Two Arginines and a Greasy Groove: Reading a Designed Binder Against a RelE/ParE-Family Toxin

Picture two arginines side by side on a helix, long and positively charged, with a strip of greasy side chains running next to them. What should a binder place there? The target is a type II toxin-antitoxin system toxin of the RelE/ParE family, from Acetomicrobium. In such systems, a partner antitoxin normally holds the toxin in check. Our binder is a 64-residue miniprotein. Every structure and every verdict on binding here comes out of a computer model; nothing has been measured at the bench.

Target sequence: MLIYVLIYEDVFSVYALEKDDGSCDIAELLDISYSKNKEDGNLRAAMVRRIQGLAKGNLPISNVHHSIDKDIWQISSGKYRLLYFYDAGRRIICTHYFVKEKDKTPRKEINKAQKHRDDYFKAKKENTIRFKD
Starting binder: QNFVRSMLLMLELDEAKTKEEREKLLDQKIEEYKKKGISLGGMSEEEFKKMFLEAIEGALEYPQ

Structure prediction before any mutation:
């Protein structure tokens, strides 16, 4: 059973994976109350604004928003990198975020996102996904 | 869920056009939270307002 939490909904519905302990890493990223300092709060808030733009279909391709490998997409906010892919029904499925160390996204993060995508579609085919709204 | 409330507040602040509007919105939200018994997460009202105002004002410097 995979559980996806609704993050934000407009033209597209943005979802993120809920972990077994009920927490959601993407939701924590987007919550400025987790900010360590003023700059961190700014980066989290910028990501919130970009998620909204993405859900509205209004986030353009740019240095901070583009495909990184086939159907895996990346949104950046300073050190933060959020990876996602599209599904049918206007769903945007966030896989995870990470803190960058280099300009290019490490292969291991791309591989992790691809595995999440594969697990997602397998669970969808087996009808073992719950979408929480 | 706490993140939903926080994220929606950020988006309301983003839609406001002036700092004065944002400050009024935050005052209203704090009053609403007090009436509903919602915690400010251990922050004072001033700390809560400062955190949200600083976050949105800085985020506006990042183009979408």
């Amino acid at each position: 059973m995979l559980i996806y939490v609704l993050i934000y909904e407009d033209v597209f519905s943005v979802y993120a994976l809920e972990k077994d302990d009920g927490s959601c890493d993407i939701a924590e990223l987007l919550d400025i109350s987790y900010s360590k300092n003023k700059e961190d709060g700014n980066l989290r808030a910028a990501m919130v604004r970009r998620i909204q733009g993405l859900a509205k279909g209004n986030l353009p391709i740019s240095n901070v928003h583009h495909s990184i490998d086939k159907d895996i997409w990346q949104i950046s906010s300073g050190k933060y990198r959020l990876l996602y892919f599209y599904d049918a029904g206007r769903r945007i499925i966030c896989t995870h975020y990470f803190v960058k160390e280099k300009d290019k996204t490490p292969r291991k993060e791309i591989n992790k996102a691809q595995k999440h995508r594969d697990d997602y579609f397998k669970a969808k085919k087996e009808n073992t996904i719950r979408f929480k709204d | 869920q706490n993140f939903v409330r926080s994220m929606l507040l950020m988006l309301e602040l983003d839609e406001a056009k002036t700092k004065e509007e944002r400050e009024k919105l935050l005052d209203q939200k704090i009053e609403e939270y007090k009436k509903k018994g919602i915690s400010l997460g251990g922050m004072s009202e001033e700390e809560f307002k400062k955190m949200f105002l600083e976050a949105i004002e800085g985020a506006l410097e990042y183009p979408q």

The arginines are the target's Arg49 and Arg50. In the starting model, the binder's helix 1 lays Phe3, Met7, Met10 and Leu11 along the target's greasy strip, while Ser6 hydrogen-bonds to Asp31 and Asp14 forms a salt bridge with Arg49. Helix 3 and the tail after it cover Ile32, Ala45 and Ala46. This design is our first reference, and each round changes the best design so far.

The first round carries four mutations on helix 3: Glu54Trp, Ala55Lys, Gly58Ser and Ala59Glu. Together they bring a large predicted loss, so the reference stays. In the reference, Glu54 packs on the target's Lys38, Ala55 on Ile32, and Ala59 on Ala45 and Ala46, while Gly58 only grazes Asn42. The model finds no trustworthy placement for the variant. Charged Lys55 and Glu59 probably suit those greasy neighbours poorly, though the four changes cannot be separated.

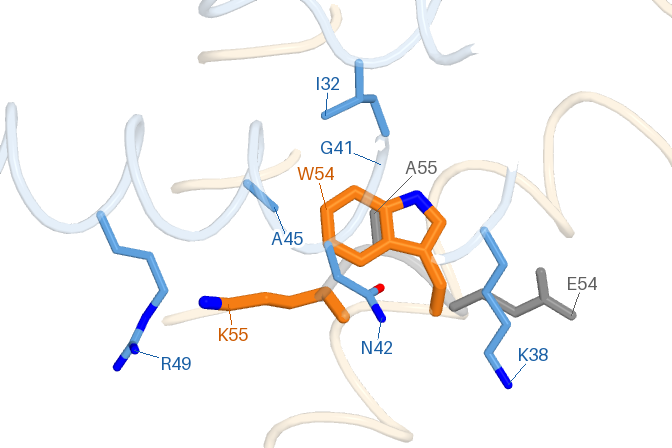
Glu54Trp and Ala55Lys laid onto the earlier design's pose, near target residues Ile32, Lys38 and Ala45, with the old side chain gray, the new one orange and the target's residues blue. Only one of the repeated predictions is pictured each time, with dashes for its possible hydrogen bonds; some don't hold up in repeat predictions, and the text doesn't count them.

Next comes a single mutation in helix 1, Glu15Pro. It is predicted to bind far more weakly, and we keep the reference. Glu15 has only a glancing contact with the target's Gln52, so lost contact is a weak explanation. More likely, proline disrupts the helix that carries so much of the interface. The model cannot place this variant reliably either.

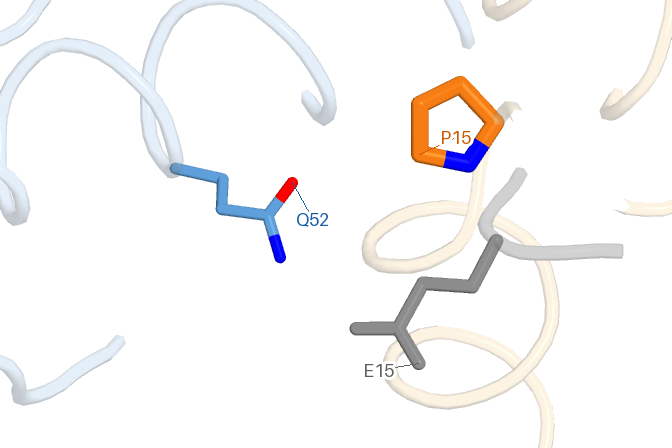
Glu15Pro laid onto the earlier design's pose, with target residue Gln52.

Now helix 3 again, with Ile56Asn alone. This one is expected to reduce affinity sharply; the reference is unchanged. Ile56 makes only marginal contact with the target's Arg49, and the mutant has no dependable pose. The contacts don't explain so large an effect. One possibility is that a polar asparagine disturbs greasy packing within the binder itself.

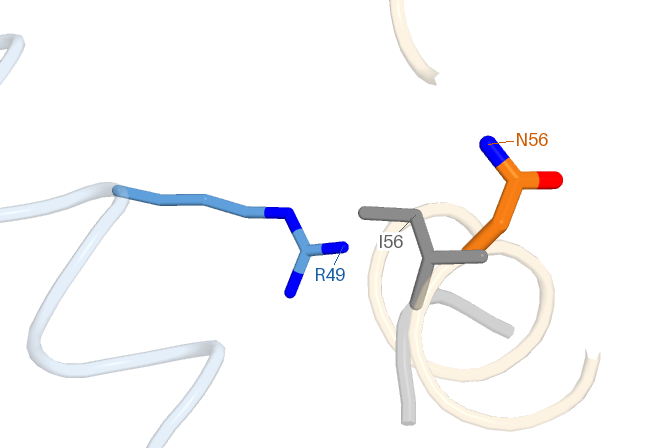
Close-up of Ile56Asn, with target residue Arg49.

The following round combines Phe3Val on helix 1, Glu54Asn and Ala55Leu on helix 3, and Gln64Tyr in the tail. The set comes out behind in the prediction, by a clear but not extreme margin, and is dropped. Before the change, Phe3 packs on the target's Val5, Ile7, Ala27 and Asp31, and the Gln64 side chain hydrogen-bonds to the backbone of Arg49. The new contacts are unresolved. Neutral Asn54 gives up the negative charge facing Lys38, which may contribute.

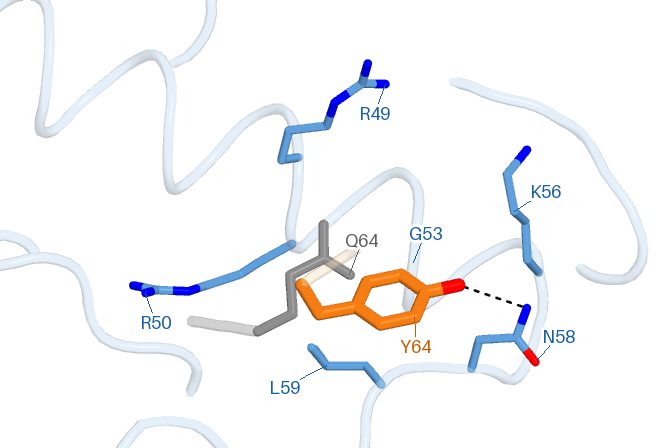
Close-up of Gln64Tyr, with target residues including Arg49, Arg50 and Leu59.

Four helix 3 mutations follow: Met51Tyr, Ala55Phe, Ala59Glu and Leu60Tyr. The combination is predicted to be very harmful, and the reference holds. Met51 had packed on the target's Ile32 and Ser33, Ala55 on Ile32, and Ala59 on the alanine pair, with Leu60 just brushing Arg49. No confident arrangement replaces these. Large rings at several positions may simply crowd the surface, but no single change can be blamed.

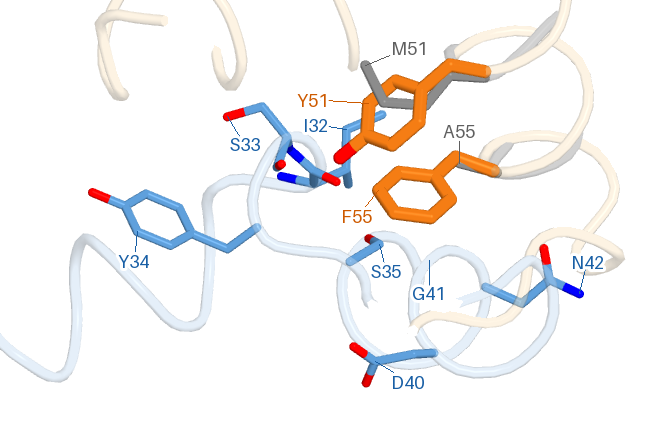
Ala55Phe and Met51Tyr laid onto the earlier design's pose, with target residues including Ile32, Ser33 and Asp40.

In the next round, Met10Tyr and Asp14Lys sit on helix 1, with Glu54Val and Ala59Pro on helix 3. The result is another large predicted loss, and nothing is carried forward. Met10 had packed on the target's Ile32 and Ala45, and Asp14 had formed its salt bridge with Arg49. Lys14 would set positive against positive, a plausible part of the problem. Again the variant's pose is unreliable and the blame is shared.

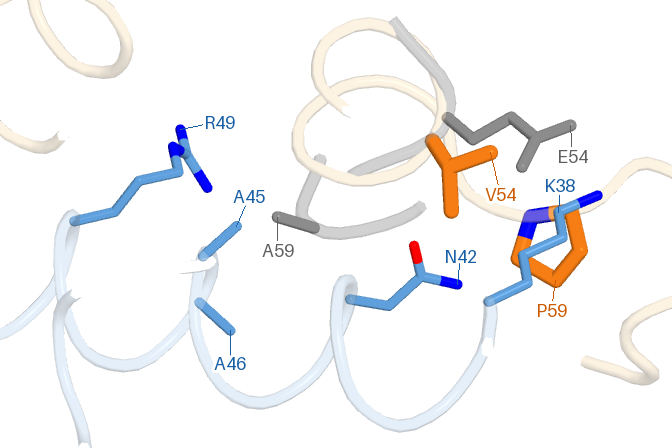
Ala59Pro and Glu54Val laid onto the earlier design's pose, with target residues including Lys38, Ala45 and Ala46.

Gln1His, Leu11Ile, Gly58Ala and Ala59Gly come next, from the binder's first residue to helix 3. The group is predicted to bind much more weakly, so we return to the reference. Gln1 has no steady contact with the target, whereas Leu11 packs on Tyr8, Val48 and Gln52. Gly59 offers no side chain to the alanine pair, which could matter, but the model gives no firm pose to test that.

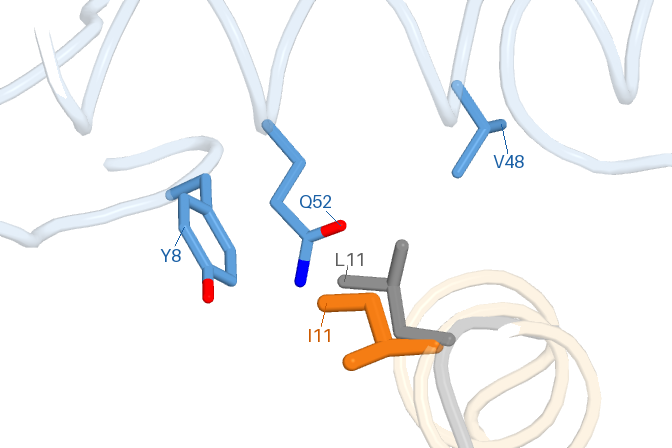
Leu11Ile laid onto the earlier design's pose, with target residues Tyr8, Val48 and Gln52.

Here are two helix 3 mutations, Phe52Tyr and Leu60Glu. The pair is expected to enhance affinity by a large margin, and it becomes the new reference. Tyr52 still packs on the target's Ile32, as Phe52 did. At position 60, a leucine that scarcely met Arg49 gives way to a glutamate in a salt bridge with Arg50. Opposite charges offer a sensible reason for the gain, although the two mutations were never separated. Phe3 also shifts, picking up Ser23 and Cys24 while leaving Ile7 and Asp31.

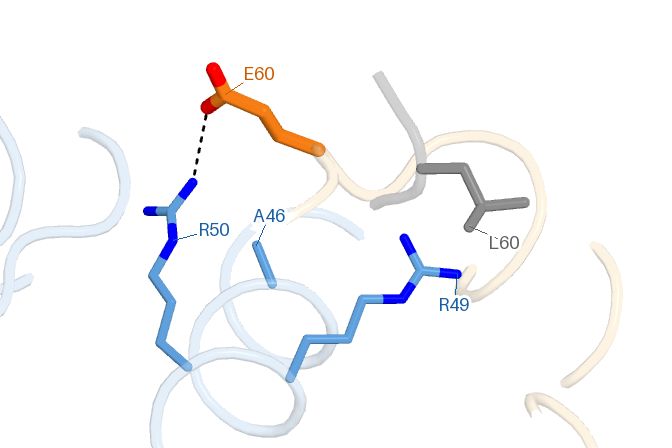
Close-up of Leu60Glu, with target residues Ala46, Arg49 and Arg50.

At the start of helix 1 we try Asn2Ser alone. The prediction is a plain loss, and the reference remains. Asn2 had no steady partner; Ser2 lightly touches the target's Asp31. Phe3 moves back onto Ile7 and Asp31, giving up Ser23 and Cys24, and Val4 loses Ile7. The small swap coincides with a rearranged helix start, but the contacts don't show why that should cost binding.

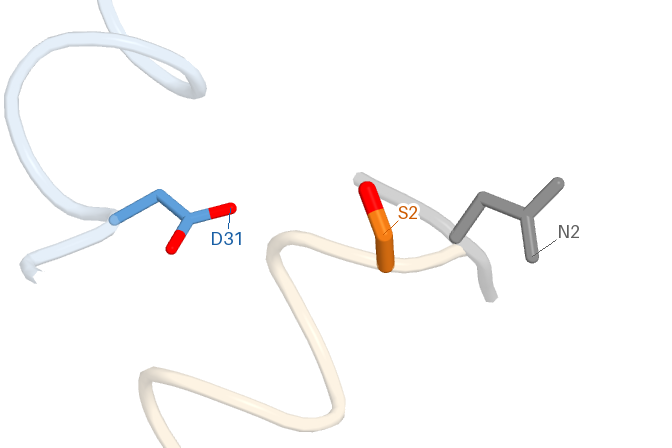
Close-up of Asn2Ser, with target residue Asp31.

Met10Asp is the sole mutation of the next round, in the middle of helix 1. It comes out far behind in the prediction, so Met10 stays. In the current reference, Met10 packs on the target's Ala45, Val48 and Arg49. Aspartate is short and charged, probably a poor substitute against the alanine and valine. No reliable pose emerges.

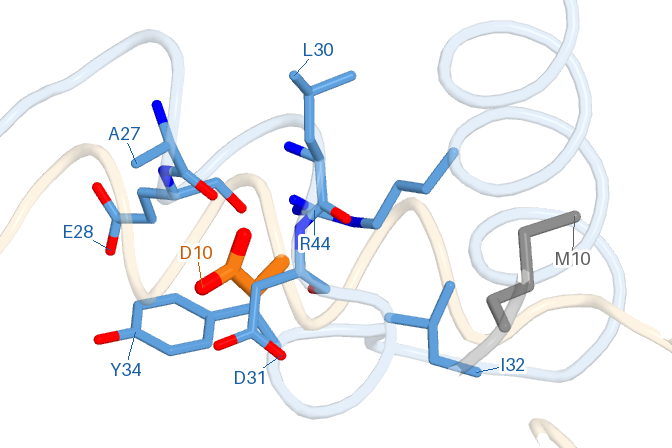
Met10Asp laid onto the earlier design's pose, with target residues including Ile32, Asp31 and Arg44.

The tail residue is next, changed alone: Gln64Leu. It is predicted to bind more tightly, a plain gain, and is carried forward. Gln64 had been making only slight contact with the target's Pro60; Leu64 packs on Arg49, Arg50 and Leu59. Leucine's greasy side chain probably suits Leu59 and the carbon-rich stretches of the arginines. The salt bridge from Glu60 to Arg50 disappears in this model, yet the prediction still improves.

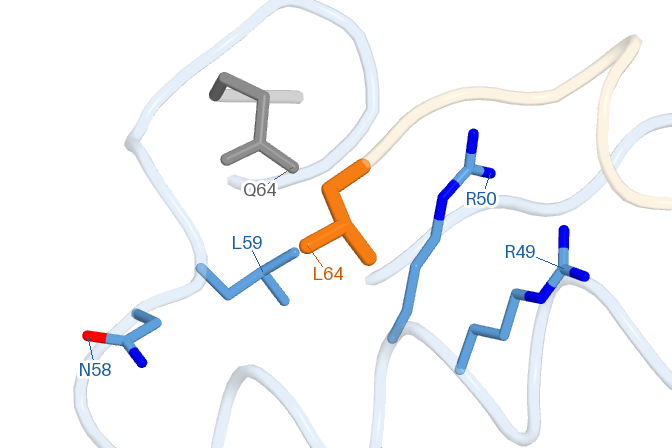
Gln64Leu with the old binder laid onto the new pose, and target residues Arg49, Arg50, Asn58 and Leu59.

Four mutations arrive together: Ser6Asp and Met7Leu on helix 1, Glu54Asp on helix 3, and Tyr62Phe in the tail. They are predicted to be strongly harmful, and the reference stands. Ser6 hydrogen-bonds to the target's Asp31, so Asp6 would bring two negative charges together, a likely cost. Tyr62 hydrogen-bonds to Glu39 and packs on Leu43 and Ala46, while Met7 packs on Ile7, Tyr8, Leu30 and Val48. The variant's own contacts can't be trusted, so the shares stay unknown.

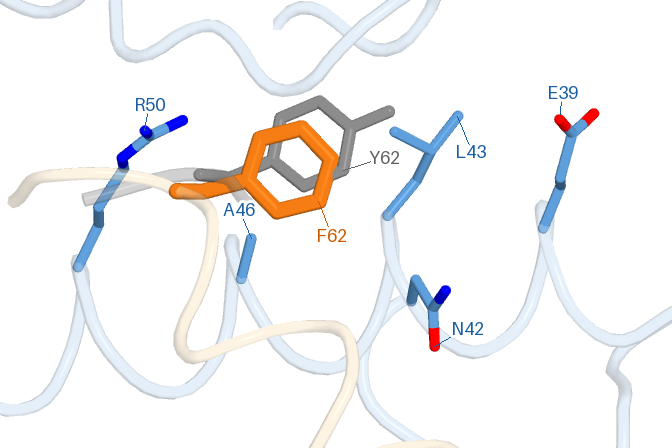
Close-up of Tyr62Phe, with target residues including Glu39, Leu43 and Arg50.

Helix 1 now takes Phe3Leu and Leu11Ala. The two bring a large predicted loss and go no further. This time the pose is readable. Leu3 packs on the target's Ile7, Ala27 and Leu30 in place of Phe3's broader set, while Ala11 only skims Tyr8 and Gln52 and no longer reaches Val48. The Ser6 hydrogen bond to Asp31 also vanishes. Smaller side chains covering less greasy surface would fit the result.

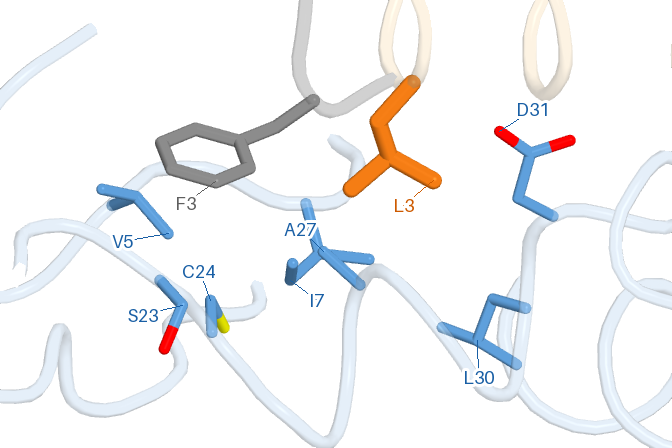
Close-up of Phe3Leu, with target residues including Val5, Cys24 and Ala27.

Leu11Ile and Ala59Tyr form the next pair. It is expected to reduce affinity, though not drastically, and the reference is kept. Ile11 holds the target's Tyr8 and Gln52 but loses Val48. Tyr59 keeps Ala45, Arg49 and its backbone hydrogen bond to Arg49, but loses Ala46. Asp14's salt bridge with Arg49 goes as well. A bulky ring where alanine sat may force the helix to adjust, but the pair can't be split.

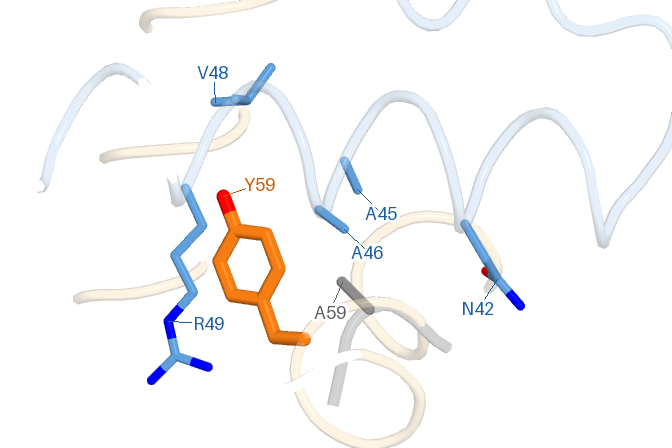
Close-up of Ala59Tyr, with target residues including Ala45, Ala46 and Arg49.

Two phenylalanines come in next, Leu8Phe on helix 1 and Leu64Phe in the tail. The prediction falls far behind, and both are set aside. Phe8 still packs on the target's Tyr8, just as Leu8 did. Phe64 keeps Arg49 but loses Arg50 and Leu59, so the larger ring seems to sit less well there than leucine. How much each change costs remains open.

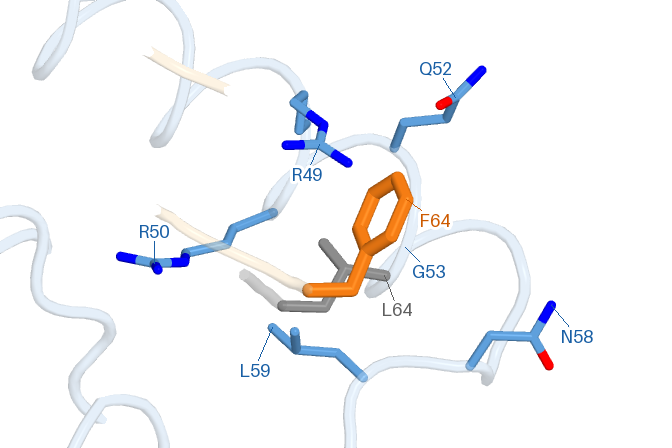
Close-up of Leu64Phe, with target residues including Arg49, Arg50 and Leu59.

Another pair follows, Leu11Phe on helix 1 and Glu60Lys on helix 3. It is predicted to bind more weakly, a plain loss, and the reference does not move. Curiously, Phe11 gains contacts, adding the target's Ile7, Leu30 and Ile51 to Tyr8, Val48 and Gln52. More contact is evidently not enough. Lys60 brings positive charge near the arginines, a possible cost, though residue 60 only brushes Arg49 before and after.

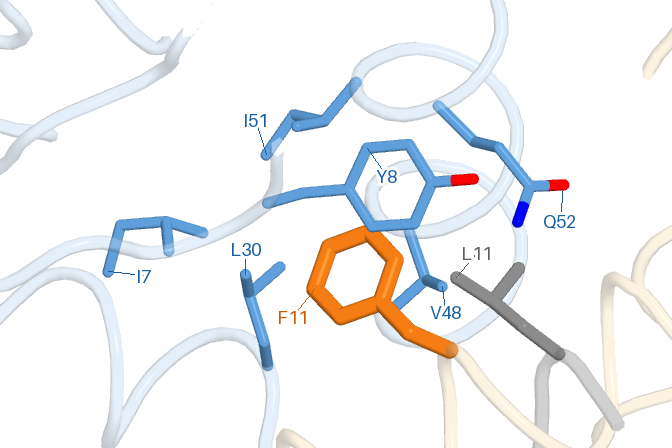
Close-up of Leu11Phe, with target residues including Tyr8, Leu30 and Val48.

This round joins Asn2Ser, Phe3Trp and Val4Arg on helix 1 with Glu31Ala on helix 2. The set comes out ahead in the prediction, a plain gain, and becomes the reference. Trp3 packs on the target's Ile7, Ala27 and Asp31, replacing Phe3's contacts with Val5, Glu18, Ser23, Cys24 and Ala27. Val4 had packed on Ile7; the Arg4 side chain hydrogen-bonds to the backbone of Leu6. That added polar contact may help. Ser2 barely meets Asp31, and residue 31 has no steady contact either way. Asn2Ser lost when alone, so its role in this group is unclear.

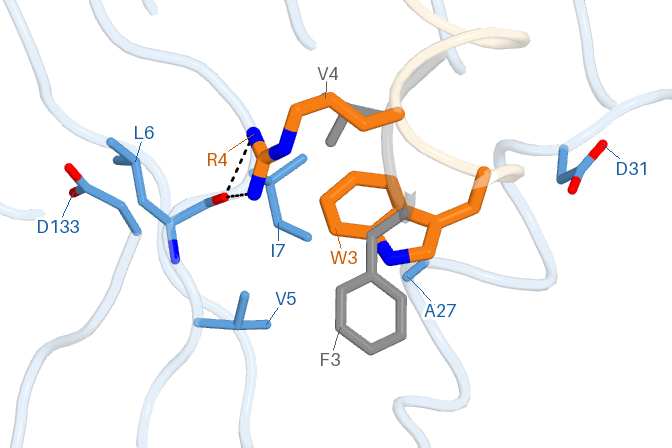
Phe3Trp and Val4Arg with the old binder laid onto the new pose, and target residues including Leu6, Ala27 and Asp31.

That reference is the best design overall, predicted to bind far more tightly than the starting one.

Final binder: QSWRRSMLLMLELDEAKTKEEREKLLDQKIAEYKKKGISLGGMSEEEFKKMYLEAIEGAEEYPL

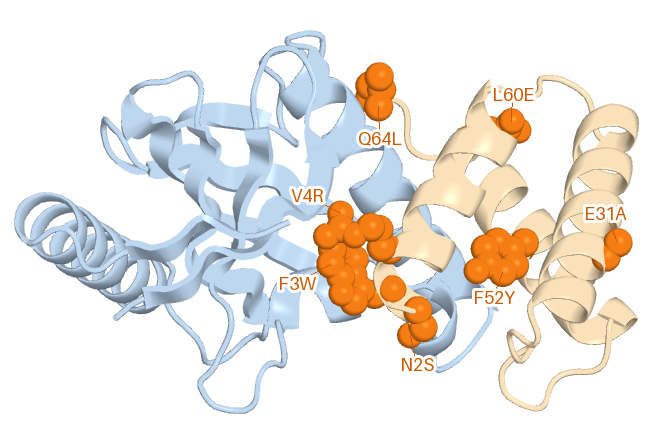
The whole final complex, with the target pale blue, the binder pale orange, and the side chains that differ from the start shown as orange spheres.

So what does this target want? The predictions favor a greasy face on helix 1, with Met7, Met10 and Leu11 against Ile7, Tyr8, Ile32, Ala45 and Val48. Met10Asp, tested alone, warns against charge there. At position 11, isoleucine, alanine and phenylalanine all appear only in losing combinations, so leucine is the safer choice, not a proven one.

Near the edges, polarity has to match. Ser6 suits Asp31 and Asp14 suits Arg49; reversing or doubling those charges appears only in losing groups. Trp3 and Arg4 arrive in a winning group, but their separate value is untested.

On helix 3, the predictions favor alanine at 55 and 59, where every replacement belongs to a losing set. Glu54 beside Lys38 shows the same pattern, even against aspartate. Glu60 came in with a large gain, but its salt bridge does not last into the final model. In the tail, Leu64 has the clearest support, since its gain over glutamine came alone.

Finally, avoid proline at 15 and asparagine at 56: both bring large predicted losses alone, despite slight contact with the target.